Researcher: How does a small helical protein hold a site made largely of loops, where exposed backbone and a few nonpolar side chains lie among charged groups? The target is the enamine deaminase RidA from Hyphomicrobiales, and the binder has 89 residues.

Target: MTADFSSIIQRFGVGKRGSLAVVHQGTGYFACTPQAPYDGSLSAAEQTHQLLAKAEGRLAEIGSAKQGLIFCAIMLADMDDYAAMNEVWDEWVSDIAPPARACFQARLASPDMKVEMIMVAATGTV

Starting binder: SPEEFKEFMKEILEFFKYLVKKYGLSEKYIPMMKRLLEQFAGDMDKQEVKFEVMEFVKYVLKEDKKENGSSKEDAQEFLSEMKKFLDSN

Computed backbone of the complex, before any changes:
């Protein structure tokens, strides 16, 4: 008999391959992408705007907000986009104490994606 | 099955087309929805598709309001109908 984790892990949007978000002990975990259909003609800044708008929605769904961000990993398809992504990010966090952060290059799941983020946030859900 | 997932995606596209026509939105969004569904076809994950479809519908309704001044009530109805359709499939 394996332990029943359903009493201590809340899952949102449970799918075949993964959940859209999970919450455990007051901490939420999710990944966020630009607005689908992914559009490689959009700049990294435009894709970052899309991504952060979706992230705000996900944060609210799990009982959090951008002020509750603990950690953000930012993956860029091309590090030449670092300044453009940061221009959008810096404005977005300008009214809060920003999370711990890492940014690095990675090959993303679609050639049309320039940015993806992994977010960890404090939530009011235990 | 792959066939069931393909039918699921076809039903989404047909229902979206119906709503675009019912609420008088631009037909330009129809090929965008088709491309979205194609981008997720290989994953065969209904929950991922439902999430991305709903995010796209929110985007479409926001853009249509800017361009055409469509009513808040019509946008809410469109969104509700799409959610109800997805929840039943």
């Amino acid at each position: 008999m394996t332990a029943d984790f359903s009493s201590i892990i809340q899952r949102f949007g449970v799918g075949k391959r993964g959940s859209l978000a999970v919450v455990h002990q007051g901490t939420g975990y999710f990944a966020c992408t630009p607005q689908a259909p992914y559009d490689g003609s959009l700049s990294a800044a435009e894709q970052t705007h899309q991504l952060l708008a979706k992230a705000e929605g996900r944060l609210a769904e799990i009982g959090s907000a951008k002020q509750g961000l603990i950690f953000c990993a930012i993956m860029l398809a091309d590090m030449d986009d670092y300044a453009a992504m940061n221009e959008v990010w810096d404005e977005w966090v300008s009214d809060i104490a920003p999370p711990a952060r890492a940014c690095f290059q990675a090959r993303l799941a679609s050639p049309d994606m320039k940015v993806e983020m992994i977010m960890v946030a404090a939530t009011g859900t235990v | 099955s792959p066939e069931e997932f393909k039918e699921f995606m076809k039903e989404i596209l047909e229902f979206f087309k119906y709503l675009v026509k019912k609420y008088g939105l631009s037909e330009k969004y129809i090929p965008m929805m088709k491309r979205l569904l194609e981008q997720f076809a290989g994953d065969m994950d209904k929950q991922e598709v439902k999430f991305e479809v709903m995010e796209f519908v929110k985007y479409v309704l926001k853009e249509d309001k800017k361009e055409n001044g469509s009513s808040k009530e019509d946008a809410q109805e469109f969104l509700s109908e799409m959610k109800k359709f997805l929840d039943s499939n």

Modeller: Every structure and binding effect here is computed, not measured. Initially, the binder's second helix covers target loop residues A36, P37 and Y38. Binder D43 and D45, in the loop that follows, meet the target's G15 to R17 stretch, and the third helix reaches target L20, K54 and R58.

Researcher: Say whether F40Y/F51N hurts or helps the binder's binding to the target.

Modeller: Neither, by prediction, so the starting design stays. In the second helix, F40 rests against target A36 and Y38, which the more polar tyrosine only grazes. In the third, N51 gives up phenylalanine's contact with target K54 and R58, keeps L20, and hydrogen bonds to the G13 backbone. Binder Q39 also loses its hydrogen bond to target Y38. Gains and losses may cancel.

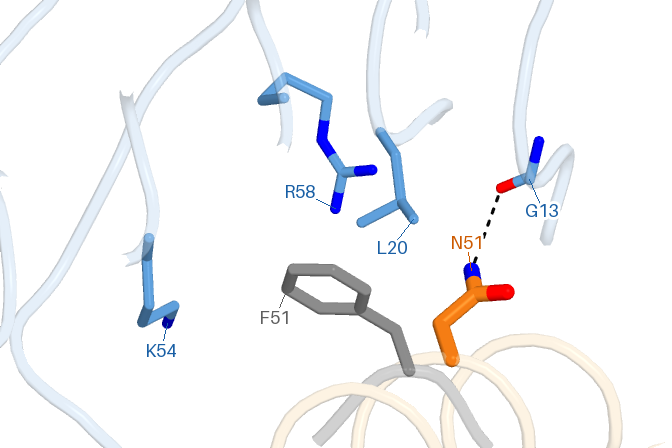
F51N beside target G13, L20, K54 and R58, with the old side chain gray, the new one orange and target residues blue. In every panel, a dashed line is a polar contact in that particular model; the discussion ignores those that don't recur across predictions.

Researcher: Should I expect E3K/E55D to boost binding?

Modeller: Yes, a boost is predicted, and this becomes the running best. Position 3, in the first helix, makes no lasting target contact either way. On the third helix, E55 lies against target K54, whereas the shorter D55 forms a salt bridge with target R58. Binder K58 also pairs with target E61. Better charge pairing is a plausible cause, though the replacements are not separated.

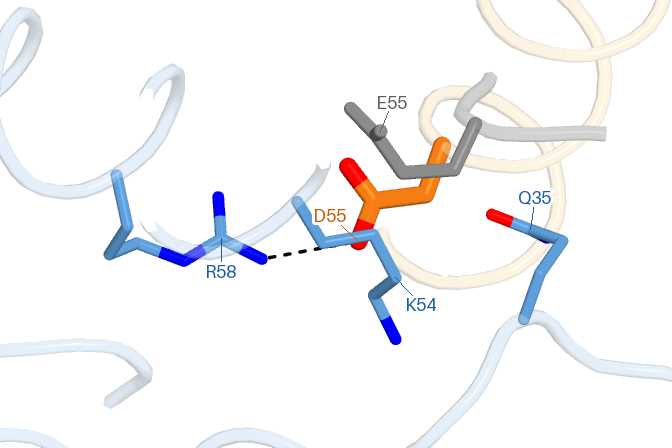
E55D with target Q35, K54 and R58.

Researcher: Would you expect Q39E/E52S to help this binder engage the target?

Modeller: No, it should hinder engagement severely, and no reliable bound arrangement emerges. Q39, in the second helix, contacts target P37 and Y38 and hydrogen bonds to the Y38 backbone. Glutamate cannot donate a hydrogen bond as the amide can, and it brings charge into a close contact. E52 only skims the target, so I suspect position 39 more.

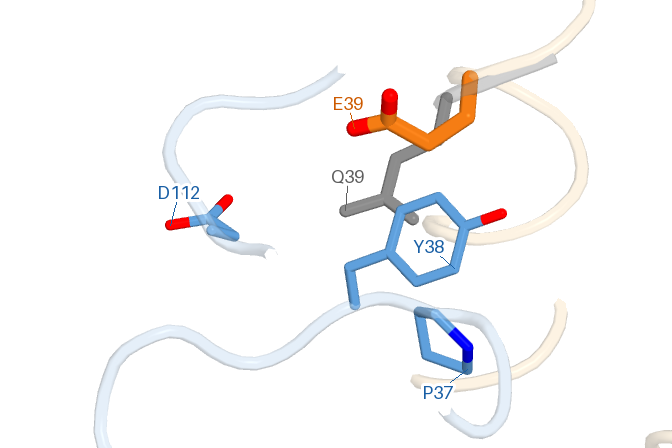
Q39E overlaid on the earlier design's pose, with target P37, Y38 and D112.

Researcher: Estimate whether L36A/F51Q/F56D improves, impairs, or maintains binding.

Modeller: It likely impairs binding greatly, leaving the binder's placement uncertain. Binder L36 covers target A36 and P37, F56 also meets P37, and F51 lies against G13, V14 and L20. Alanine removes bulk, and aspartate offers a charge to a nonpolar proline ring. Losing so much hydrophobic surface probably matters.

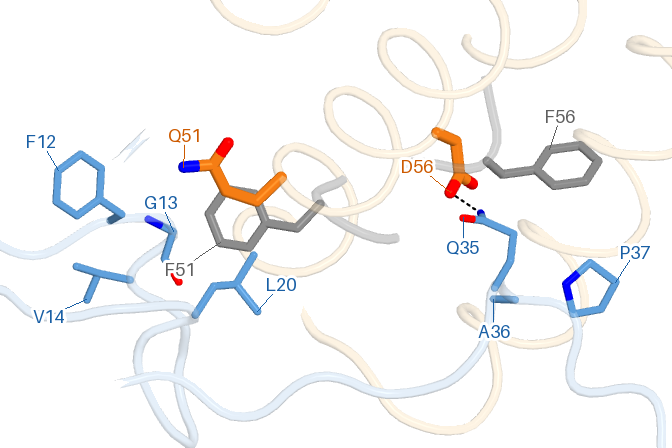
F51Q and F56D with target F12, G13, V14, L20, Q35, A36 and P37.

Researcher: Indicate whether L36V/F40V/D43A raises, lowers, or preserves binding to the target.

Modeller: It lowers predicted binding sharply, with no trustworthy complex. The valines shorten side chains that cover target A36, P37 and Y38, and valine is a poor helix former. Alanine also removes D43's salt bridge to target R17. Any of these could contribute.

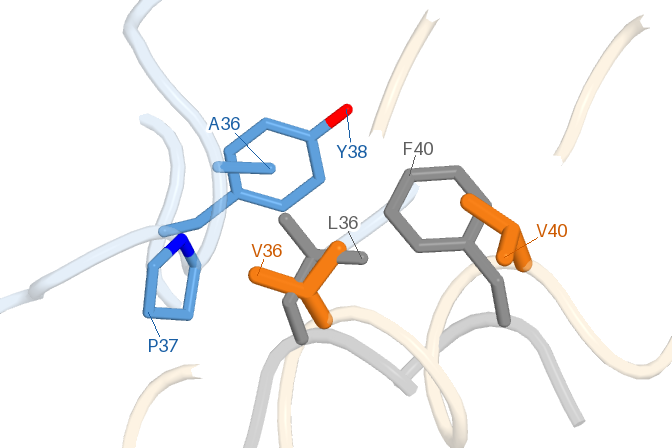
L36V and F40V with target A36, P37 and Y38.

Researcher: True or false: relative to the running best, R35K/F51N/D74I would favor binding to the target.

Modeller: True, as predicted, and all three are carried forward. In the second helix, K35 retains arginine's contact with target P37 but not its hydrogen bond to Y38. Position 74, in the fourth helix, stays off the interface. N51 again bonds to the target's G13 backbone while touching L20, and binder Q47 regains contact with G13 and V14. A small amide may suit the exposed backbone at glycine. Still, F51N brought no net gain alongside F40Y, so its companions may matter.

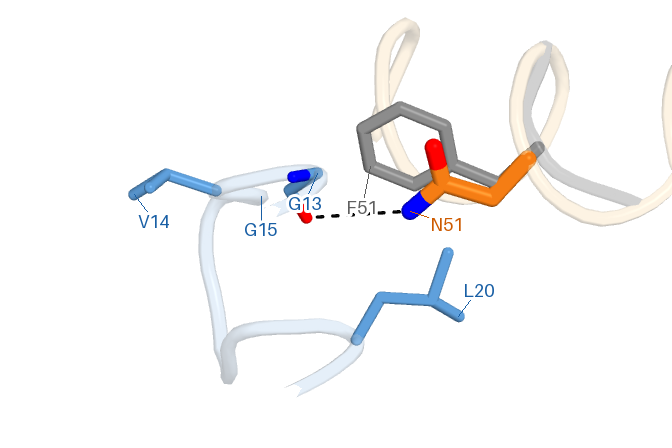
F51N with target G13, V14, G15 and L20.

Researcher: Does M32A/D45Q/K62I hurt or help?

Modeller: It hurts badly in the prediction. Alanine hardly reaches target P37, which M32 covers from the second helix, and I62 loses a marginal contact with target A53. D45 hydrogen bonds to the backbone of target K16 and R17, a natural job for a carboxylate facing backbone NH groups. Q45 merely touches K16. Binder E48 takes over that bonding, apparently without compensating, while Q39's hydrogen bond and F40's contacts disappear.

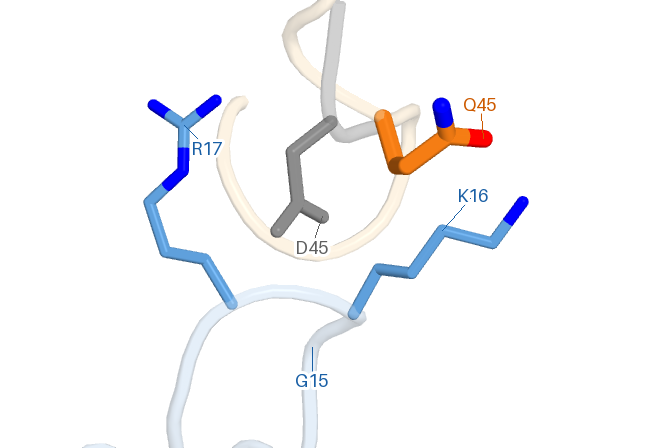
D45Q with target G15, K16 and R17.

Researcher: Should I expect Q39L/D43Y/D45V to boost binding?

Modeller: No, expect a steep decline, with no dependable docking. Leucine cannot make Q39's hydrogen bond to target Y38, tyrosine cannot make D43's salt bridge with target R17, and valine lacks D45's carboxylate. Hydrophobic replacements probably leave the target's polar groups covered but unpartnered.

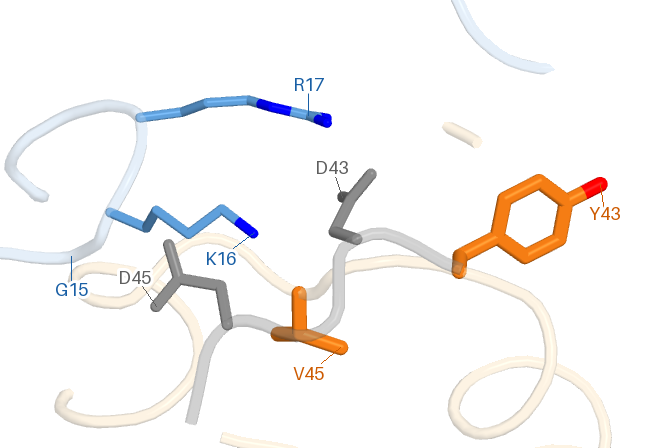
D45V and D43Y overlaid on the earlier design's pose, with target G15, K16 and R17.

Researcher: Would you expect L36W/N51M/F56W to help engagement?

Modeller: No, it should hinder it greatly, and the bound geometry is unresolved. Binder L36 and F56 already sit against target P37, so tryptophans there may crowd it. Methionine also forfeits N51's side-chain hydrogen bonding at target G13. Extra hydrophobic area needs room to fit.

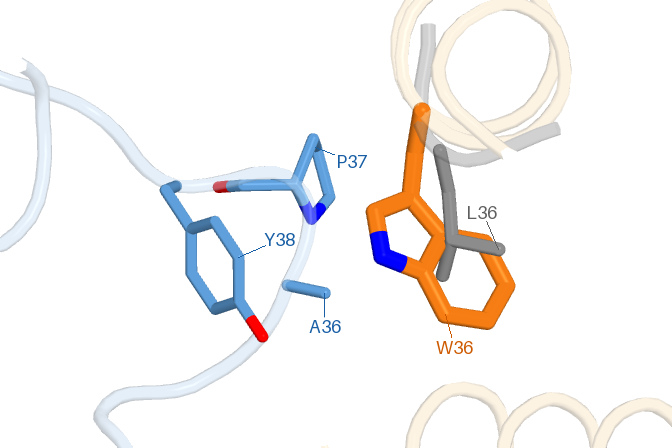
L36W overlaid on the earlier design's pose, with target A36, P37 and Y38.

Researcher: Estimate the effect of L36F/D45S.

Modeller: It likely impairs binding heavily, and no convincing complex forms in the model. A rigid ring may fit target A36 and P37 less well than leucine does. Serine is shorter than aspartate and uncharged, so it may not hold the K16 and R17 backbone. Either could suffice.

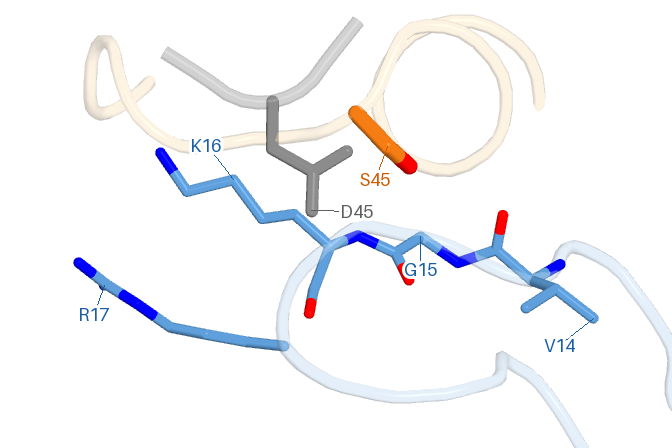
D45S overlaid on the earlier design's pose, with target V14, G15, K16 and R17.

Researcher: Indicate whether D45E/E52D/K62R raises, lowers, or preserves binding.

Modeller: It preserves predicted binding, and the running best stands. E45 keeps the hydrogen bond to the target's K16 backbone, while binder E48 picks up R17. On the third helix, D52 loses only faint contacts and R62 settles against target A53. Q39's hydrogen bond and F40's contacts vanish here too, so those losses alone hardly explain the decline with M32A/D45Q/K62I. Keeping an acid at 45 may be the difference.

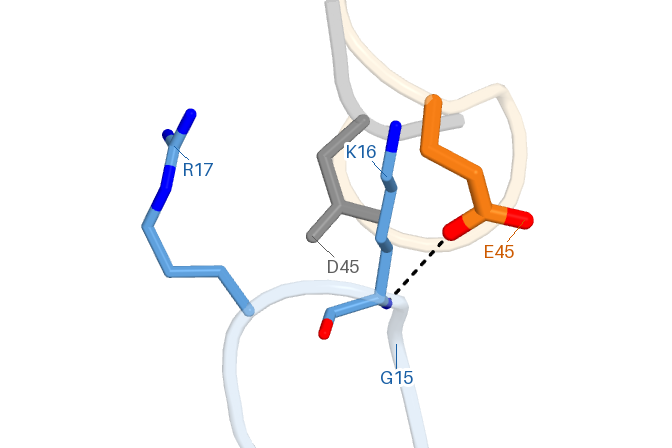
D45E with target G15, K16 and R17.

Researcher: True or false: D45Q/E52R/D55M would favor binding.

Modeller: False; it is predicted to disfavor binding strongly, with no credible placement. Position 45 loses its charge, methionine removes D55's salt bridge to target R58, and arginine arrives near target K54. Stripping acids from a binder facing basic residues probably costs electrostatic attraction.

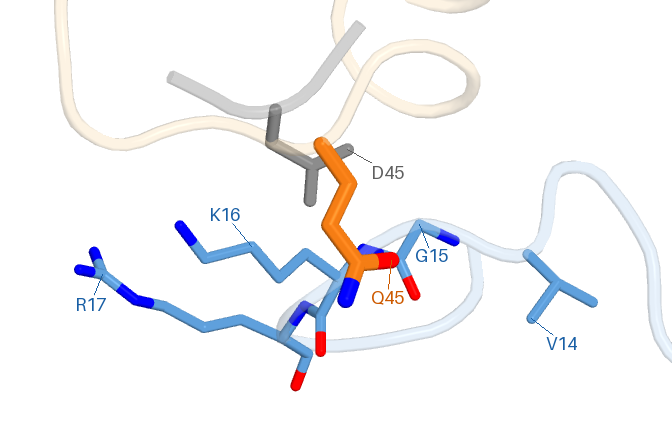
D45Q overlaid on the earlier design's pose, with target V14, G15, K16 and R17.

Researcher: Say whether L36I/Y59F hurts or helps.

Modeller: Neither, as modelled, and it is not retained. I36 covers target A36 and P37 as leucine does. On the third helix, F59 meets target Q35 as tyrosine does, suggesting the hydroxyl is dispensable. Among the replacements tried at 36, only isoleucine keeps leucine's volume.

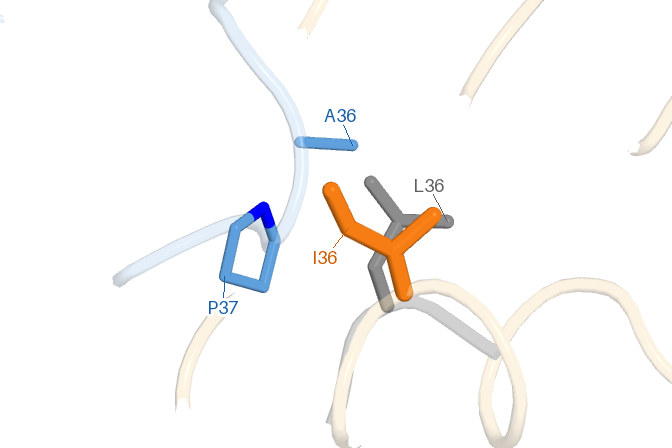
L36I with target A36 and P37.

Researcher: Should I expect a boost from F40M/N51F/D55E?

Modeller: No, expect a large decline. M40 keeps contact with target Y38 but loses A36. F51 abandons the G13 hydrogen bond and returns to target L20, K54 and R58, while E55 loses the R58 salt bridge. Binder E52 gains one with target K54, apparently to little effect. Undoing the earlier changes at 51 and 55 is a plausible cause, though F40M may contribute.

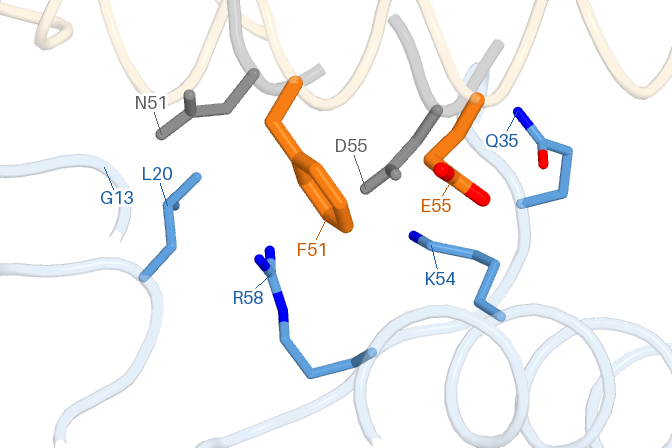
N51F and D55E with target G13, L20, Q35, K54 and R58.

Researcher: Would you expect K17L/G24N/D43S to help engagement?

Modeller: Yes, it should help, and it becomes the running best. Binder positions 17, in the first helix, and 24, in the following loop, make no persistent target contact. S43 replaces aspartate's salt bridge to target R17 with a hydrogen bond from its own backbone, and binder E48 supplies the salt bridge instead. So position 43 need not be acidic. However, D45 loses its bond to the R17 backbone, and the contacts do not clearly explain the gain.

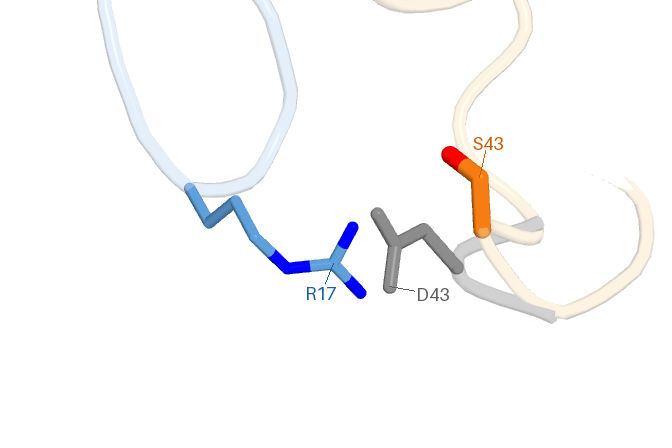
D43S with target R17.

Researcher: Estimate whether K28R/D64E/D87E improves, impairs, or maintains binding.

Modeller: It likely maintains binding, so the running best is unchanged. These replacements, in the second, third and fourth helices, conserve charge and stay clear of the target. Binder D45 regains its hydrogen bond to target R17, while M44 loses its backbone bond to target K16.

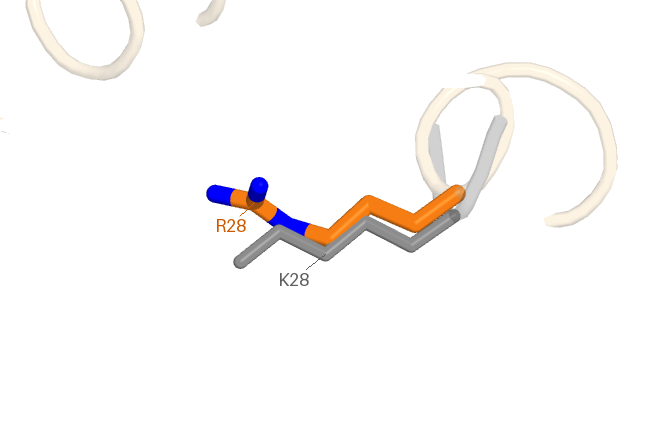
K28R, with no target residue near enough to be drawn.

Researcher: Does Q47N/E52R/K58D raise, lower, or preserve binding?

Modeller: It lowers predicted binding markedly. All three lie on the third helix. N47 trades glutamine's contact with target V14 and G15 for a hydrogen bond to V14. R52 only brushes target L20 and adds positive charge to a basic neighborhood. Binder D58 cannot keep lysine's salt bridge with target E61, and both S43 and E48 release target R17. The charge reversals are reasonable suspects.

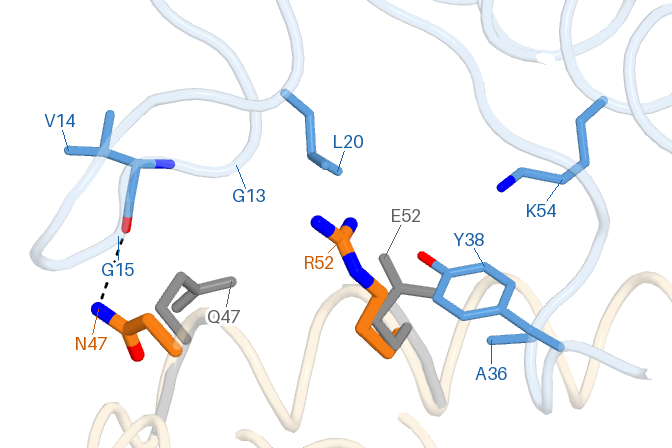
Q47N and E52R with target G13, V14, G15, L20, A36, Y38 and K54.

Researcher: Which design is best overall?

Modeller: The one carrying E3K/K17L/G24N/R35K/D43S/F51N/E55D/D74I. It is predicted to bind far better than the start, with a confidently modelled interface.

Final binder: SPKEFKEFMKEILEFFLYLVKKYNLSEKYIPMMKKLLEQFAGSMDKQEVKNEVMDFVKYVLKEDKKENGSSKEIAQEFLSEMKKFLDSN

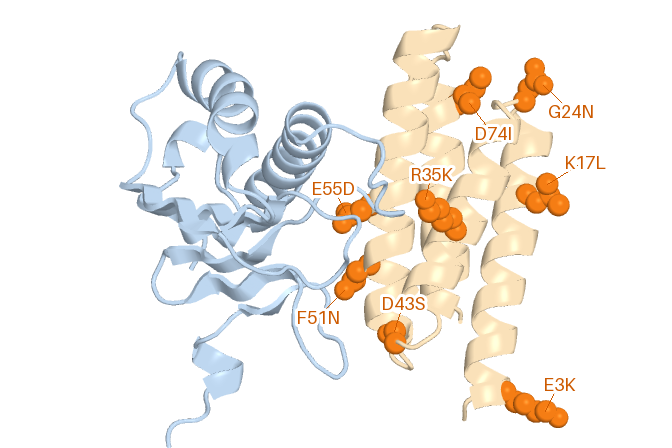
The final complex, with the target pale blue, the binder pale orange and side chains that differ from the start as orange spheres.

Researcher: What does this target want from a binder?

Modeller: Replacements always come in groups, so individual preferences are inferred. The predictions favor a fitted, largely nonpolar surface around target A36, P37 and Y38, built from binder M32, leucine or isoleucine at 36, F40 and F56, with Q39's amide bonding to the backbone.

Along the target's G13 to R17 loop, they favor polar partners: an acid at binder position 45, Q47 alongside, a small amide at 51, and backbone hydrogen bonds from S43 and M44. Complementary charges complete the interface, with binder E48 facing target R17, binder D55 facing target R58, and binder K58 facing target E61.

The predictions argue against shrinking or enlarging position 36, neutralizing 45, placing arginine at 52, and trading the polar partners of the target's backbone for hydrophobic bulk.